The target is a putative NUDIX family NTP pyrophosphohydrolase from Beutenbergiaceae, and the sequence used here may be one domain of the protein. The binder is a nanobody (VHH), numbered sequentially along its chain and not by an antibody scheme. All structures and binding outcomes described here come from computation, not from measurement.

Target sequence: MATVRSAALAVVRLREAGPEVLLGHMGGPLWTRRERSWSIPKGLYGDDEDPASAARRELAEETGYVWPQDRVLTDLGDFRVTSGKVARVYLGVERDPVPWAEADFVSNTFELEWPPRSGRVQSYPEIDRVEFCRFDRARDVLVAGQVPVVDAIEAALRG

Starting nanobody: QVQLVETGGGSVQAGDSLTLSCAASERIASFYAMGWYRQVPGKEREPVAALINEGDPKNYADSVEGRFTISRDNAKNTMYLRMSSLKPEDTAVYYCAALVRTGRRTLYYYWGQGTQVTVSS

A model of the two together, with the target as the first chain:
Amino acid sequence: MATVRSAALAVVRLREAGPEVLLGHMGGPLWTRRERSWSIPKGLYGDDEDPASAARRELAEETGYVWPQDRVLTDLGDFRVTSGKVARVYLGVERDPVPWAEADFVSNTFELEWPPRSGRVQSYPEIDRVEFCRFDRARDVLVAGQVPVVDAIEAALRG
Amino acid sequence: QVQLVETGGGSVQAGDSLTLSCAASERIASFYAMGWYRQVPGKEREPVAALINEGDPKNYADSVEGRFTISRDNAKNTMYLRMSSLKPEDTAVYYCAALVRTGRRTLYYYWGQGTQVTVSS
Repeated sequence: MATVRSAALAVVRLREAGPEVLLGHMGGPLWTRRERSWSIPKGLYGDDEDPASAARRELAEETGYVWPQDRVLTDLGDFRVTSGKVARVYLGVERDPVPWAEADFVSNTFELEWPPRSGRVQSYPEIDRVEFCRFDRARDVLVAGQVPVVDAIEAALRG
Repeated sequence: QVQLVETGGGSVQAGDSLTLSCAASERIASFYAMGWYRQVPGKEREPVAALINEGDPKNYADSVEGRFTISRDNAKNTMYLRMSSLKPEDTAVYYCAALVRTGRRTLYYYWGQGTQVTVSS
């Protein structure tokens, strides 16, 4: 049975007070007013796209943050988000100030008939807001399957 | 194309329990969300319960909160609705729904044919 695969790029900025990871709040009416509704920018990719390329593409599409091809990415490996679904996560480290500001944030959109059966097709952002989060906050707000990624980021930063 | 098939409907008495199943023709782990709706003749189809695949959050209509539980088994490609403490007002045709990403920019709803639940006082 084929596993559903996505690729993610965790952008970490190094601050005097400690590292922070860039998270996005998932958009659309199903995520409104929900706990654990934040995600590392990520998306599905096909067999003909390498996962590091997909991670860069999804970060740019969902946030407007372009990670250059010549900048180092650390491969953190695969994380099981839920049964049958795996995310490959890459780490990109920036020193403050980062070359992208929250004012530059732009997300791609998706169309959804909402409410269901209404005939009204509406457009929603994939990510509706962003935040560089300290790791304790990231553990609190991330969708549950991504929480272990924060531990892997910390381990990689120590090494 | 996604096909959804509901089973488990039937006639029961008030206070009884039933579990509905929704089998999918595609991997439910890849769906954006799934849910249950119900319809009484002459009225609009209304939401009952929903499950979003990312993070696994669940929603329930106020009228069923505490009595119904939505769940899934990704390995069996099946979603469930466990209905307890059933009331006559729960009588309806119950529909399984799936919200599926098609292409890069669109989520589409797919619907099952429905299964009748009848609750007698």

The site is made mostly of loops and strands. The nanobody's CDR3 runs alongside the target strand carrying Phe110, Glu111 and Leu112, and framework residues meet the loop beyond it at target Pro116 and Arg117. CDR2 sits against target Leu30, Trp31 and Arg34 and reaches Lys42 and Lys85, while CDR1 touches the target's N-terminus and Gly84. Each variant is built on and compared with the working design, meaning the best so far, which is initially the starting nanobody. Mutations always refer to the binder.

Arg105Phe, in CDR3, leaves predicted affinity about the same. The arginine packs against target Asn108 and makes a backbone-to-backbone hydrogen bond with Glu111. Phenylalanine loses the packing but keeps the bond, which needs no particular side chain. The working design retains arginine.

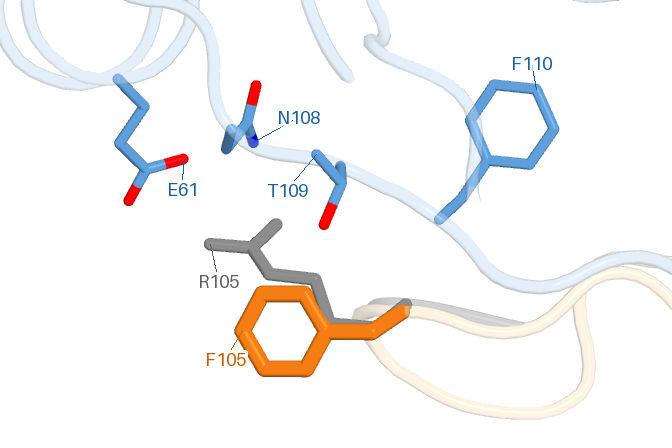
Arg105Phe near target Asn108, Thr109 and Phe110, with the old side chain gray, the new one orange and target residues blue, as in every close-up. The close-ups each come from a single predicted structure, whose polar contacts are dashed; the description keeps to bonds found in a majority of the models.

Leu107Phe and Tyr109Ile, made together in CDR3, are predicted to impair binding severely and are dropped. In the working design, Leu107 lies on target Phe110 and pairs its backbone with Glu111, and Tyr109 covers target Leu112 and Pro116. The variant has no reliable bound model, so its contacts cannot be read. A bulkier ring at 107 or a shorter, branched side chain at 109 could disturb the fit, but the pair does not separate these possibilities.

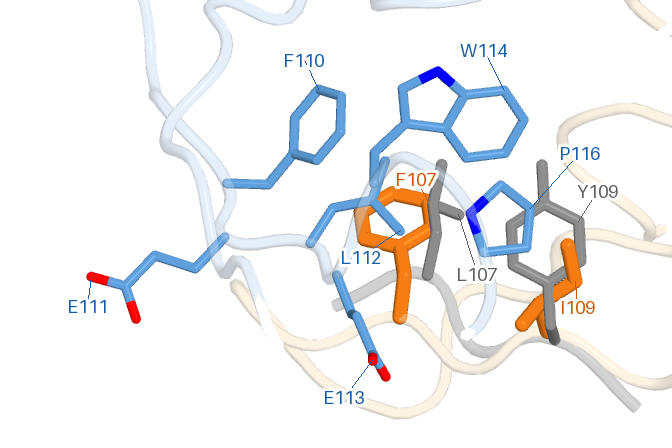
Leu107Phe and Tyr109Ile beside the target stretch from Phe110 to Trp114, and Pro116.

With Lys58Arg in CDR2 and Arg104Gln in CDR3, the design ranks about as before. Either basic residue at 58 only grazes target Arg34, and neither arginine nor glutamine at 104 holds a lasting contact. There seems to be little to gain or lose in these swaps, and neither is kept.

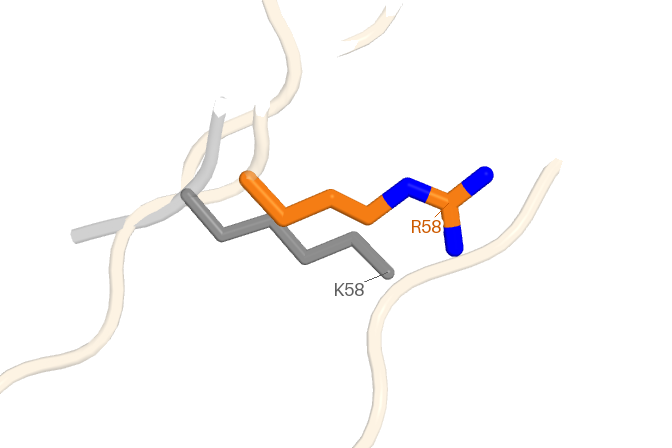
Lys58Arg, with no target residue near enough to be drawn.

Ser30Phe in CDR1, combined with Leu99Thr in CDR3, is expected to make no real difference. Serine hardly reaches target Val4, whereas phenylalanine packs on both Val4 and Met1. Threonine gives up leucine's packing on target Leu112 and only brushes it and Leu30. CDR2 also gains backbone hydrogen bonds to target Lys85 and Arg34, while binder Glu54 loses contact with Met26. Gains and losses may cancel, or each may be minor. The working design is unchanged.

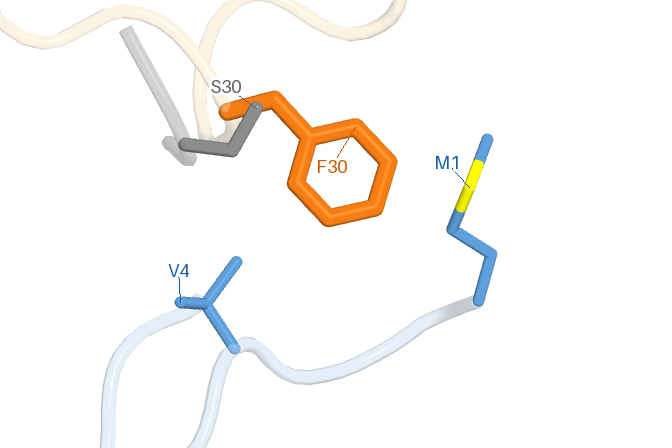
Ser30Phe with target Met1 and Val4.

Predicted affinity also holds level for Ala29Tyr in CDR1 with Arg105Lys. Alanine touches only target Gly84, and tyrosine adds packing on Met1 and Val4 and a hydrogen bond to the Ala2 backbone. Lys105 keeps the backbone pairing with target Glu111 but leaves Asn108. Chain ends are often mobile, which may explain why extra contact with the target's N-terminus brings no net gain. Neither mutation is carried forward.

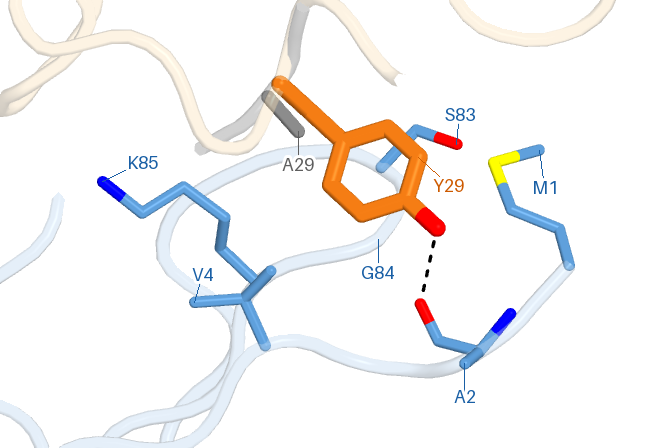
Ala29Tyr among target Met1, Ala2, Val4 and Gly84.

Arg105Gly removes the side chain altogether, and the variant ranks level with the working design. Packing on target Asn108 disappears, yet the backbone bond to Glu111 survives. Together with the phenylalanine and lysine results, this suggests that position 105 contributes mainly through its main chain. Arginine stays.

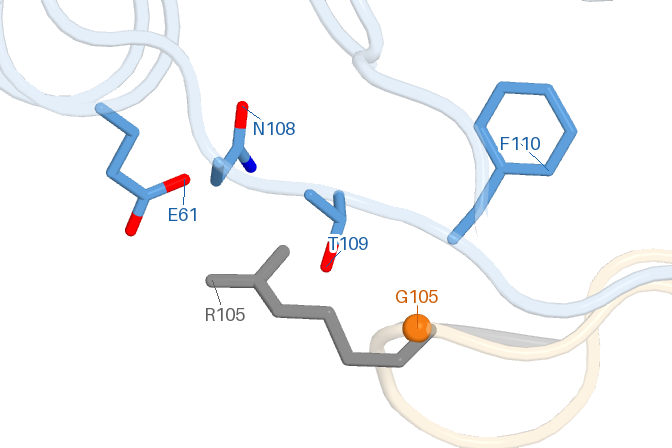
Arg105Gly near target Asn108, Thr109 and Phe110.

The CDR2 pair Ile52Asp and Glu54His is expected to hurt binding and is set aside. Isoleucine packs against target Leu30, Trp31 and Arg34, while aspartate keeps only Trp31. Glu54 forms salt bridges with target Lys42 and Lys85 and a hydrogen bond with Gln146. Histidine retains the packing on Met26, Trp31 and Val143 but loses those polar links. Binder Pro57 also comes off Trp31. Placing a charge on a hydrophobic patch and removing the lysines' acidic partner are both plausible costs, and their shares are unknown.

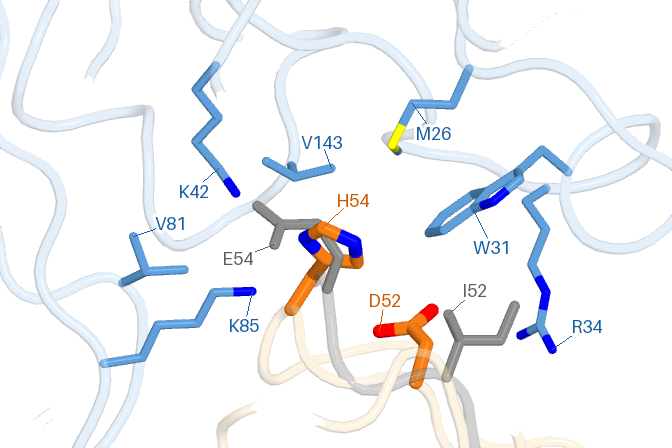
Ile52Asp and Glu54His with target Trp31, Arg34, Lys42, Lys85 and Val143.

Asn59Gln in CDR2, together with Tyr109Asn, has little effect on predicted binding. Glutamine preserves the amide's hydrogen bond to target Arg34. Asn109 gives up the tyrosine's packing on target Leu112 and Pro116 but bonds to the backbone of Glu113, which may compensate. The working design keeps its original residues.

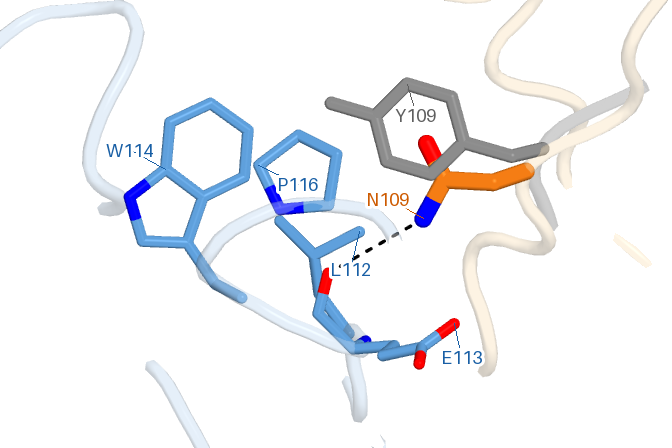
Tyr109Asn beside target Leu112, Glu113, Trp114 and Pro116.

Ser30Ala ranks no differently from the working design and is not adopted. Both small side chains make only glancing contact with target Val4, so the serine hydroxyl appears dispensable.

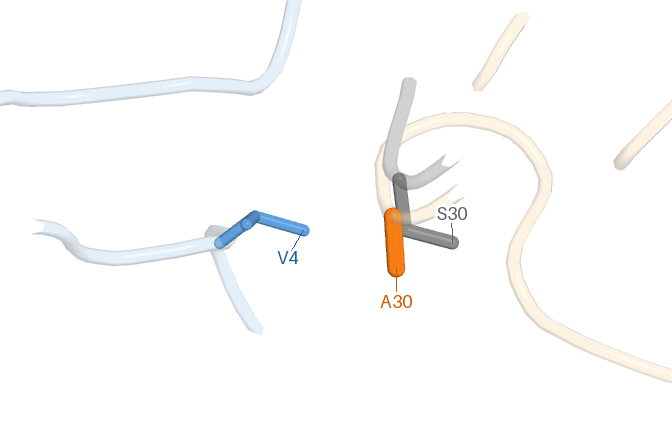
Ser30Ala next to target Val4.

For Leu99Arg, predicted affinity is far lower, and the mutation is rejected. Leucine rests on target Leu112, while the arginine variant yields no trustworthy pose. Since the smaller, uncharged threonine was tolerated in an earlier pair, the likely problem is forcing a long, charged side chain into a nonpolar spot near target Leu30 and Leu112.

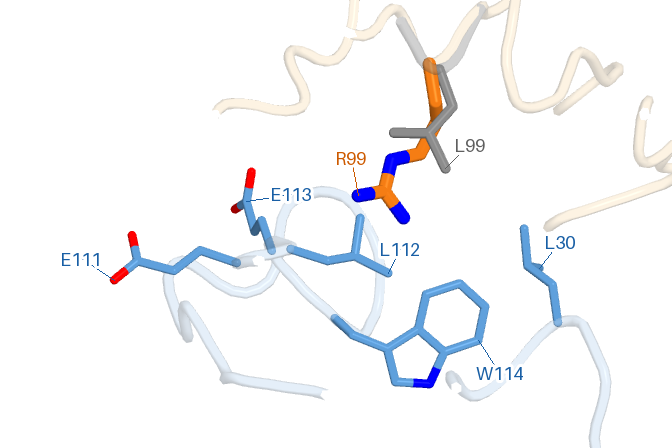
Leu99Arg, overlaid on the earlier design's pose, with target Leu30, Leu112 and Trp114.

Leu107Tyr ranks worse, so leucine remains. Tyrosine still packs on target Phe110 and keeps the backbone bond to Glu111, and binder Arg105 and Tyr109 even gain contacts with target Phe110 and Glu113, respectively. The contacts do not explain the loss. Both variants with a ring at 107 fare poorly, however, which suggests that the position suits an aliphatic side chain better.

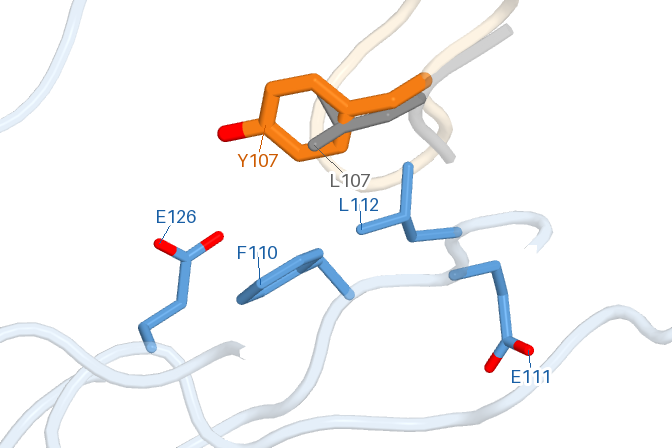
Leu107Tyr with target Phe110, Glu111, Leu112 and Glu126.

Combining Arg104Lys with Arg105His is predicted to leave binding essentially unchanged. Unlike the arginine it replaces, Lys104 forms salt bridges with target Glu58 and Glu61, although it also comes near the like-charged target Arg57. His105 trades packing on target Asn108 for a hydrogen bond to the Thr109 backbone and still pairs with Glu111. Salt bridges at the edge of an interface compete with water, and the nearby positive charge may offset them further. The pair is not kept.

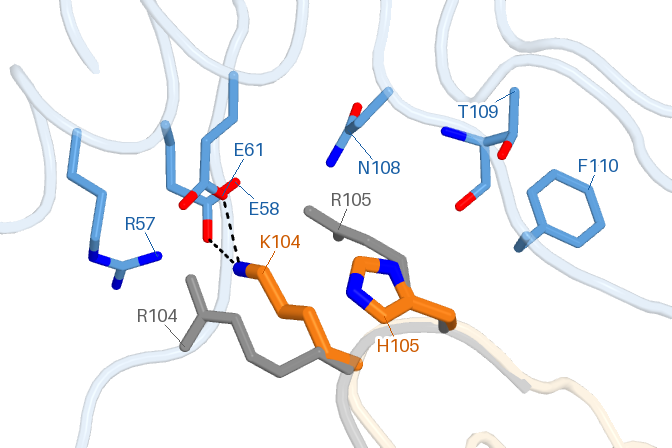
Arg104Lys and Arg105His near target Arg57, Glu58, Glu61 and Thr109.

Ser30Lys is expected neither to help nor to hurt. The longer side chain packs on target Val4, which serine scarcely touches, but that contact seems to be worth little. Serine stays in the working design.

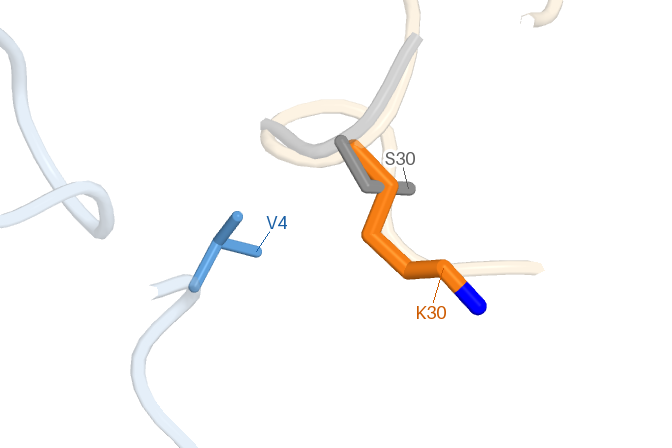
Ser30Lys next to target Val4.

Predicted affinity is likewise steady with Ser30Asn, which is not taken forward. Asparagine, like serine, just skims target Val4. Position 30 has now accepted small, aromatic, charged and polar residues, as might be expected at the rim of an interface.

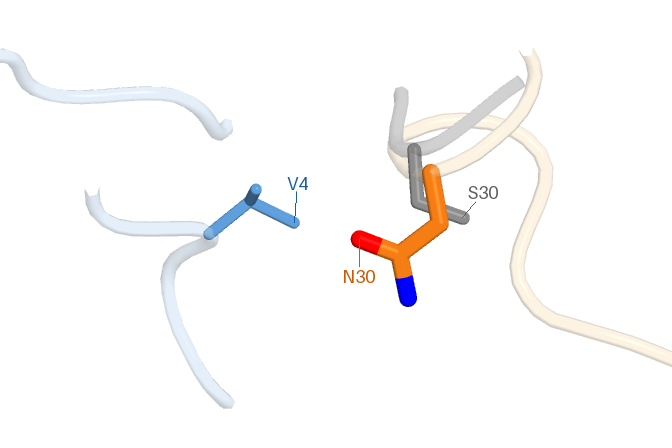
Ser30Asn next to target Val4.

Ser30Gly with Tyr109Trp is predicted to improve binding, and this variant becomes the working design. Glycine is as marginal to target Val4 as serine was. Tryptophan keeps the tyrosine's packing on target Leu112 and Pro116, extends it to Glu113 and Trp114, and hydrogen-bonds to the Glu113 backbone. The indole offers both a broad nonpolar face and an NH donor, so it can combine what tyrosine and asparagine each did here. That makes it the likelier source of the gain, though an effect of glycine on CDR1 shape is not excluded.

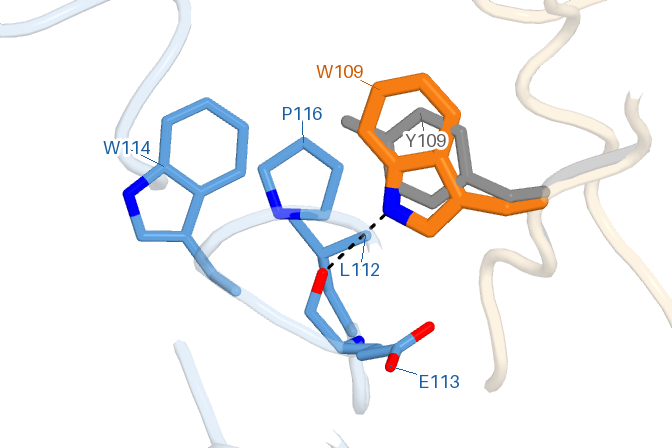
Tyr109Trp against target Leu112, Glu113, Trp114 and Pro116.

Adding Asp56Tyr in CDR2 and Arg101Tyr in CDR3 lowers predicted affinity, and both are discarded. Asp56 is only loosely in touch with target Thr82, whereas tyrosine packs on it and bonds to the Ser83 backbone. Tyr101, however, cannot replace the arginine's salt bridge with target Glu126 and hardly reaches that residue. Binder Arg27, Ala29 and Arg72 also lose their contacts with target Ala2, Gly84 and Thr82, respectively. The cost could come from the missing salt bridge, from the ring at 56 displacing its neighbors, or from both.

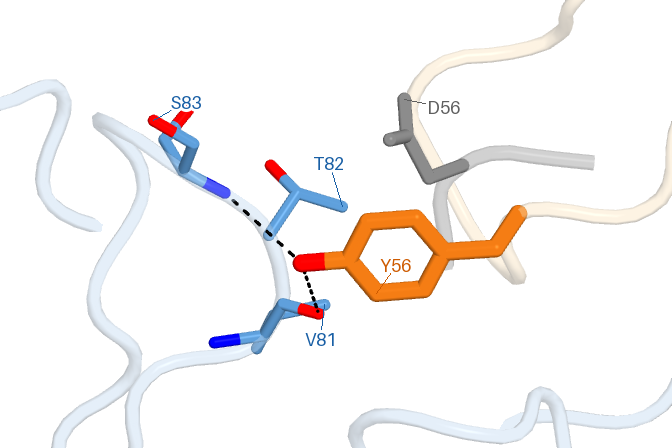
Asp56Tyr beside target Val81, Thr82 and Ser83.

Pro57Tyr, in CDR2, ranks better and joins the working design. Proline packs on target Trp31 and Arg34. Tyrosine keeps both contacts and reaches on to Arg36, packing against it and hydrogen-bonding to its backbone. Aromatic rings sit well against tryptophan and arginine, and this added reach plausibly outweighs the loss of the bond between binder Arg72 and target Thr82. As a lone mutation, it can be credited with the predicted gain.

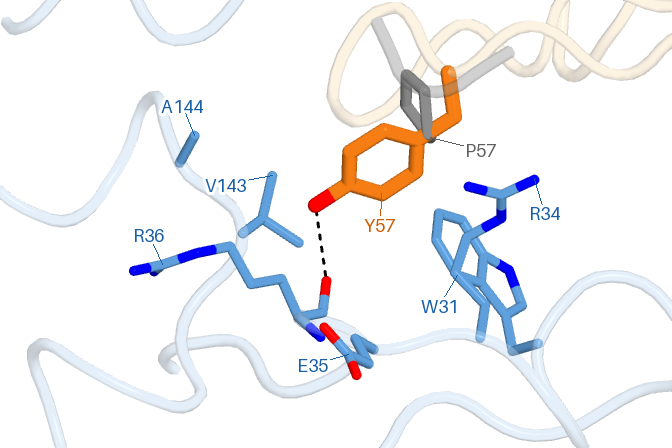
Pro57Tyr with target Trp31, Arg34, Glu35 and Arg36.

Asn53Ile in CDR2, paired with Leu99Ile, is expected to help, and both are carried forward. Asn53 makes only slight contact with target Thr82, while Ile53 bonds to it through the backbone. Ile99 packs on target Leu112 as leucine did. Nearby, binder Asp56 gains a hydrogen bond to target Thr82, and binder Arg72 gains one to the Ser83 backbone. CDR2 may be settling more snugly against this segment, but neither mutation is tested alone.

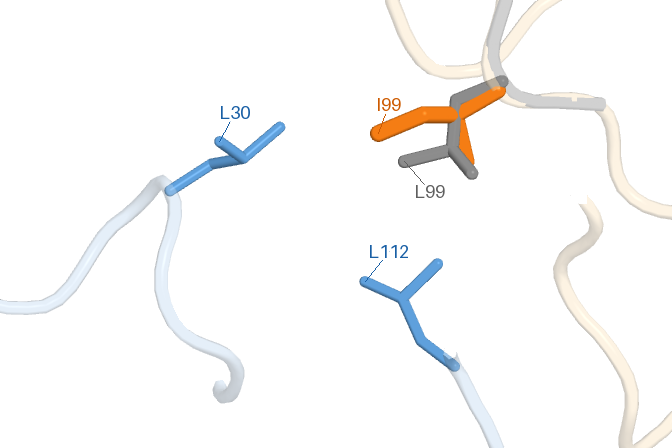
Leu99Ile with target Leu30 and Leu112.

This last variant is the best overall. It carries Ser30Gly, Asn53Ile, Pro57Tyr, Leu99Ile and Tyr109Trp, ranks far better than the starting nanobody, and has a confidently modelled interface.

Final nanobody: QVQLVETGGGSVQAGDSLTLSCAASERIAGFYAMGWYRQVPGKEREPVAALIIEGDYKNYADSVEGRFTISRDNAKNTMYLRMSSLKPEDTAVYYCAAIVRTGRRTLYWYWGQGTQVTVSS

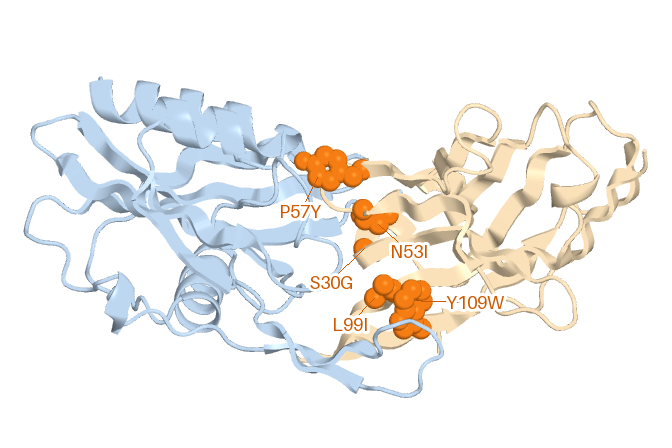
The final complex, with the target pale blue, the binder pale orange and the side chains that differ from the start shown as orange spheres.

Against this target, the predictions favor a CDR3 that pairs its backbone with target Glu111 and covers the nonpolar surface around it. That means leucine at binder position 107 against Phe110, a compact uncharged residue such as isoleucine at 99 against Leu112, and tryptophan at 109 spanning Leu112 to Pro116. In CDR2 they favor tyrosine at 57 along target Trp31, Arg34 and Arg36, and hydrogen bonds to Thr82 and Ser83, as seen with isoleucine at 53. Hydrophobic Ile52, acidic Glu54 facing the target's lysines, and Arg101 facing target Glu126 all look worth preserving, although each was changed only as part of a pair.

The predictions disfavor arginine at 99, aromatic rings at 107, and mutations that strip out the existing salt bridges. Binder positions 30, 104 and 105 tolerate varied side chains, and extra contacts at the target's N-terminus or with Glu58 and Glu61 bring no clear predicted benefit.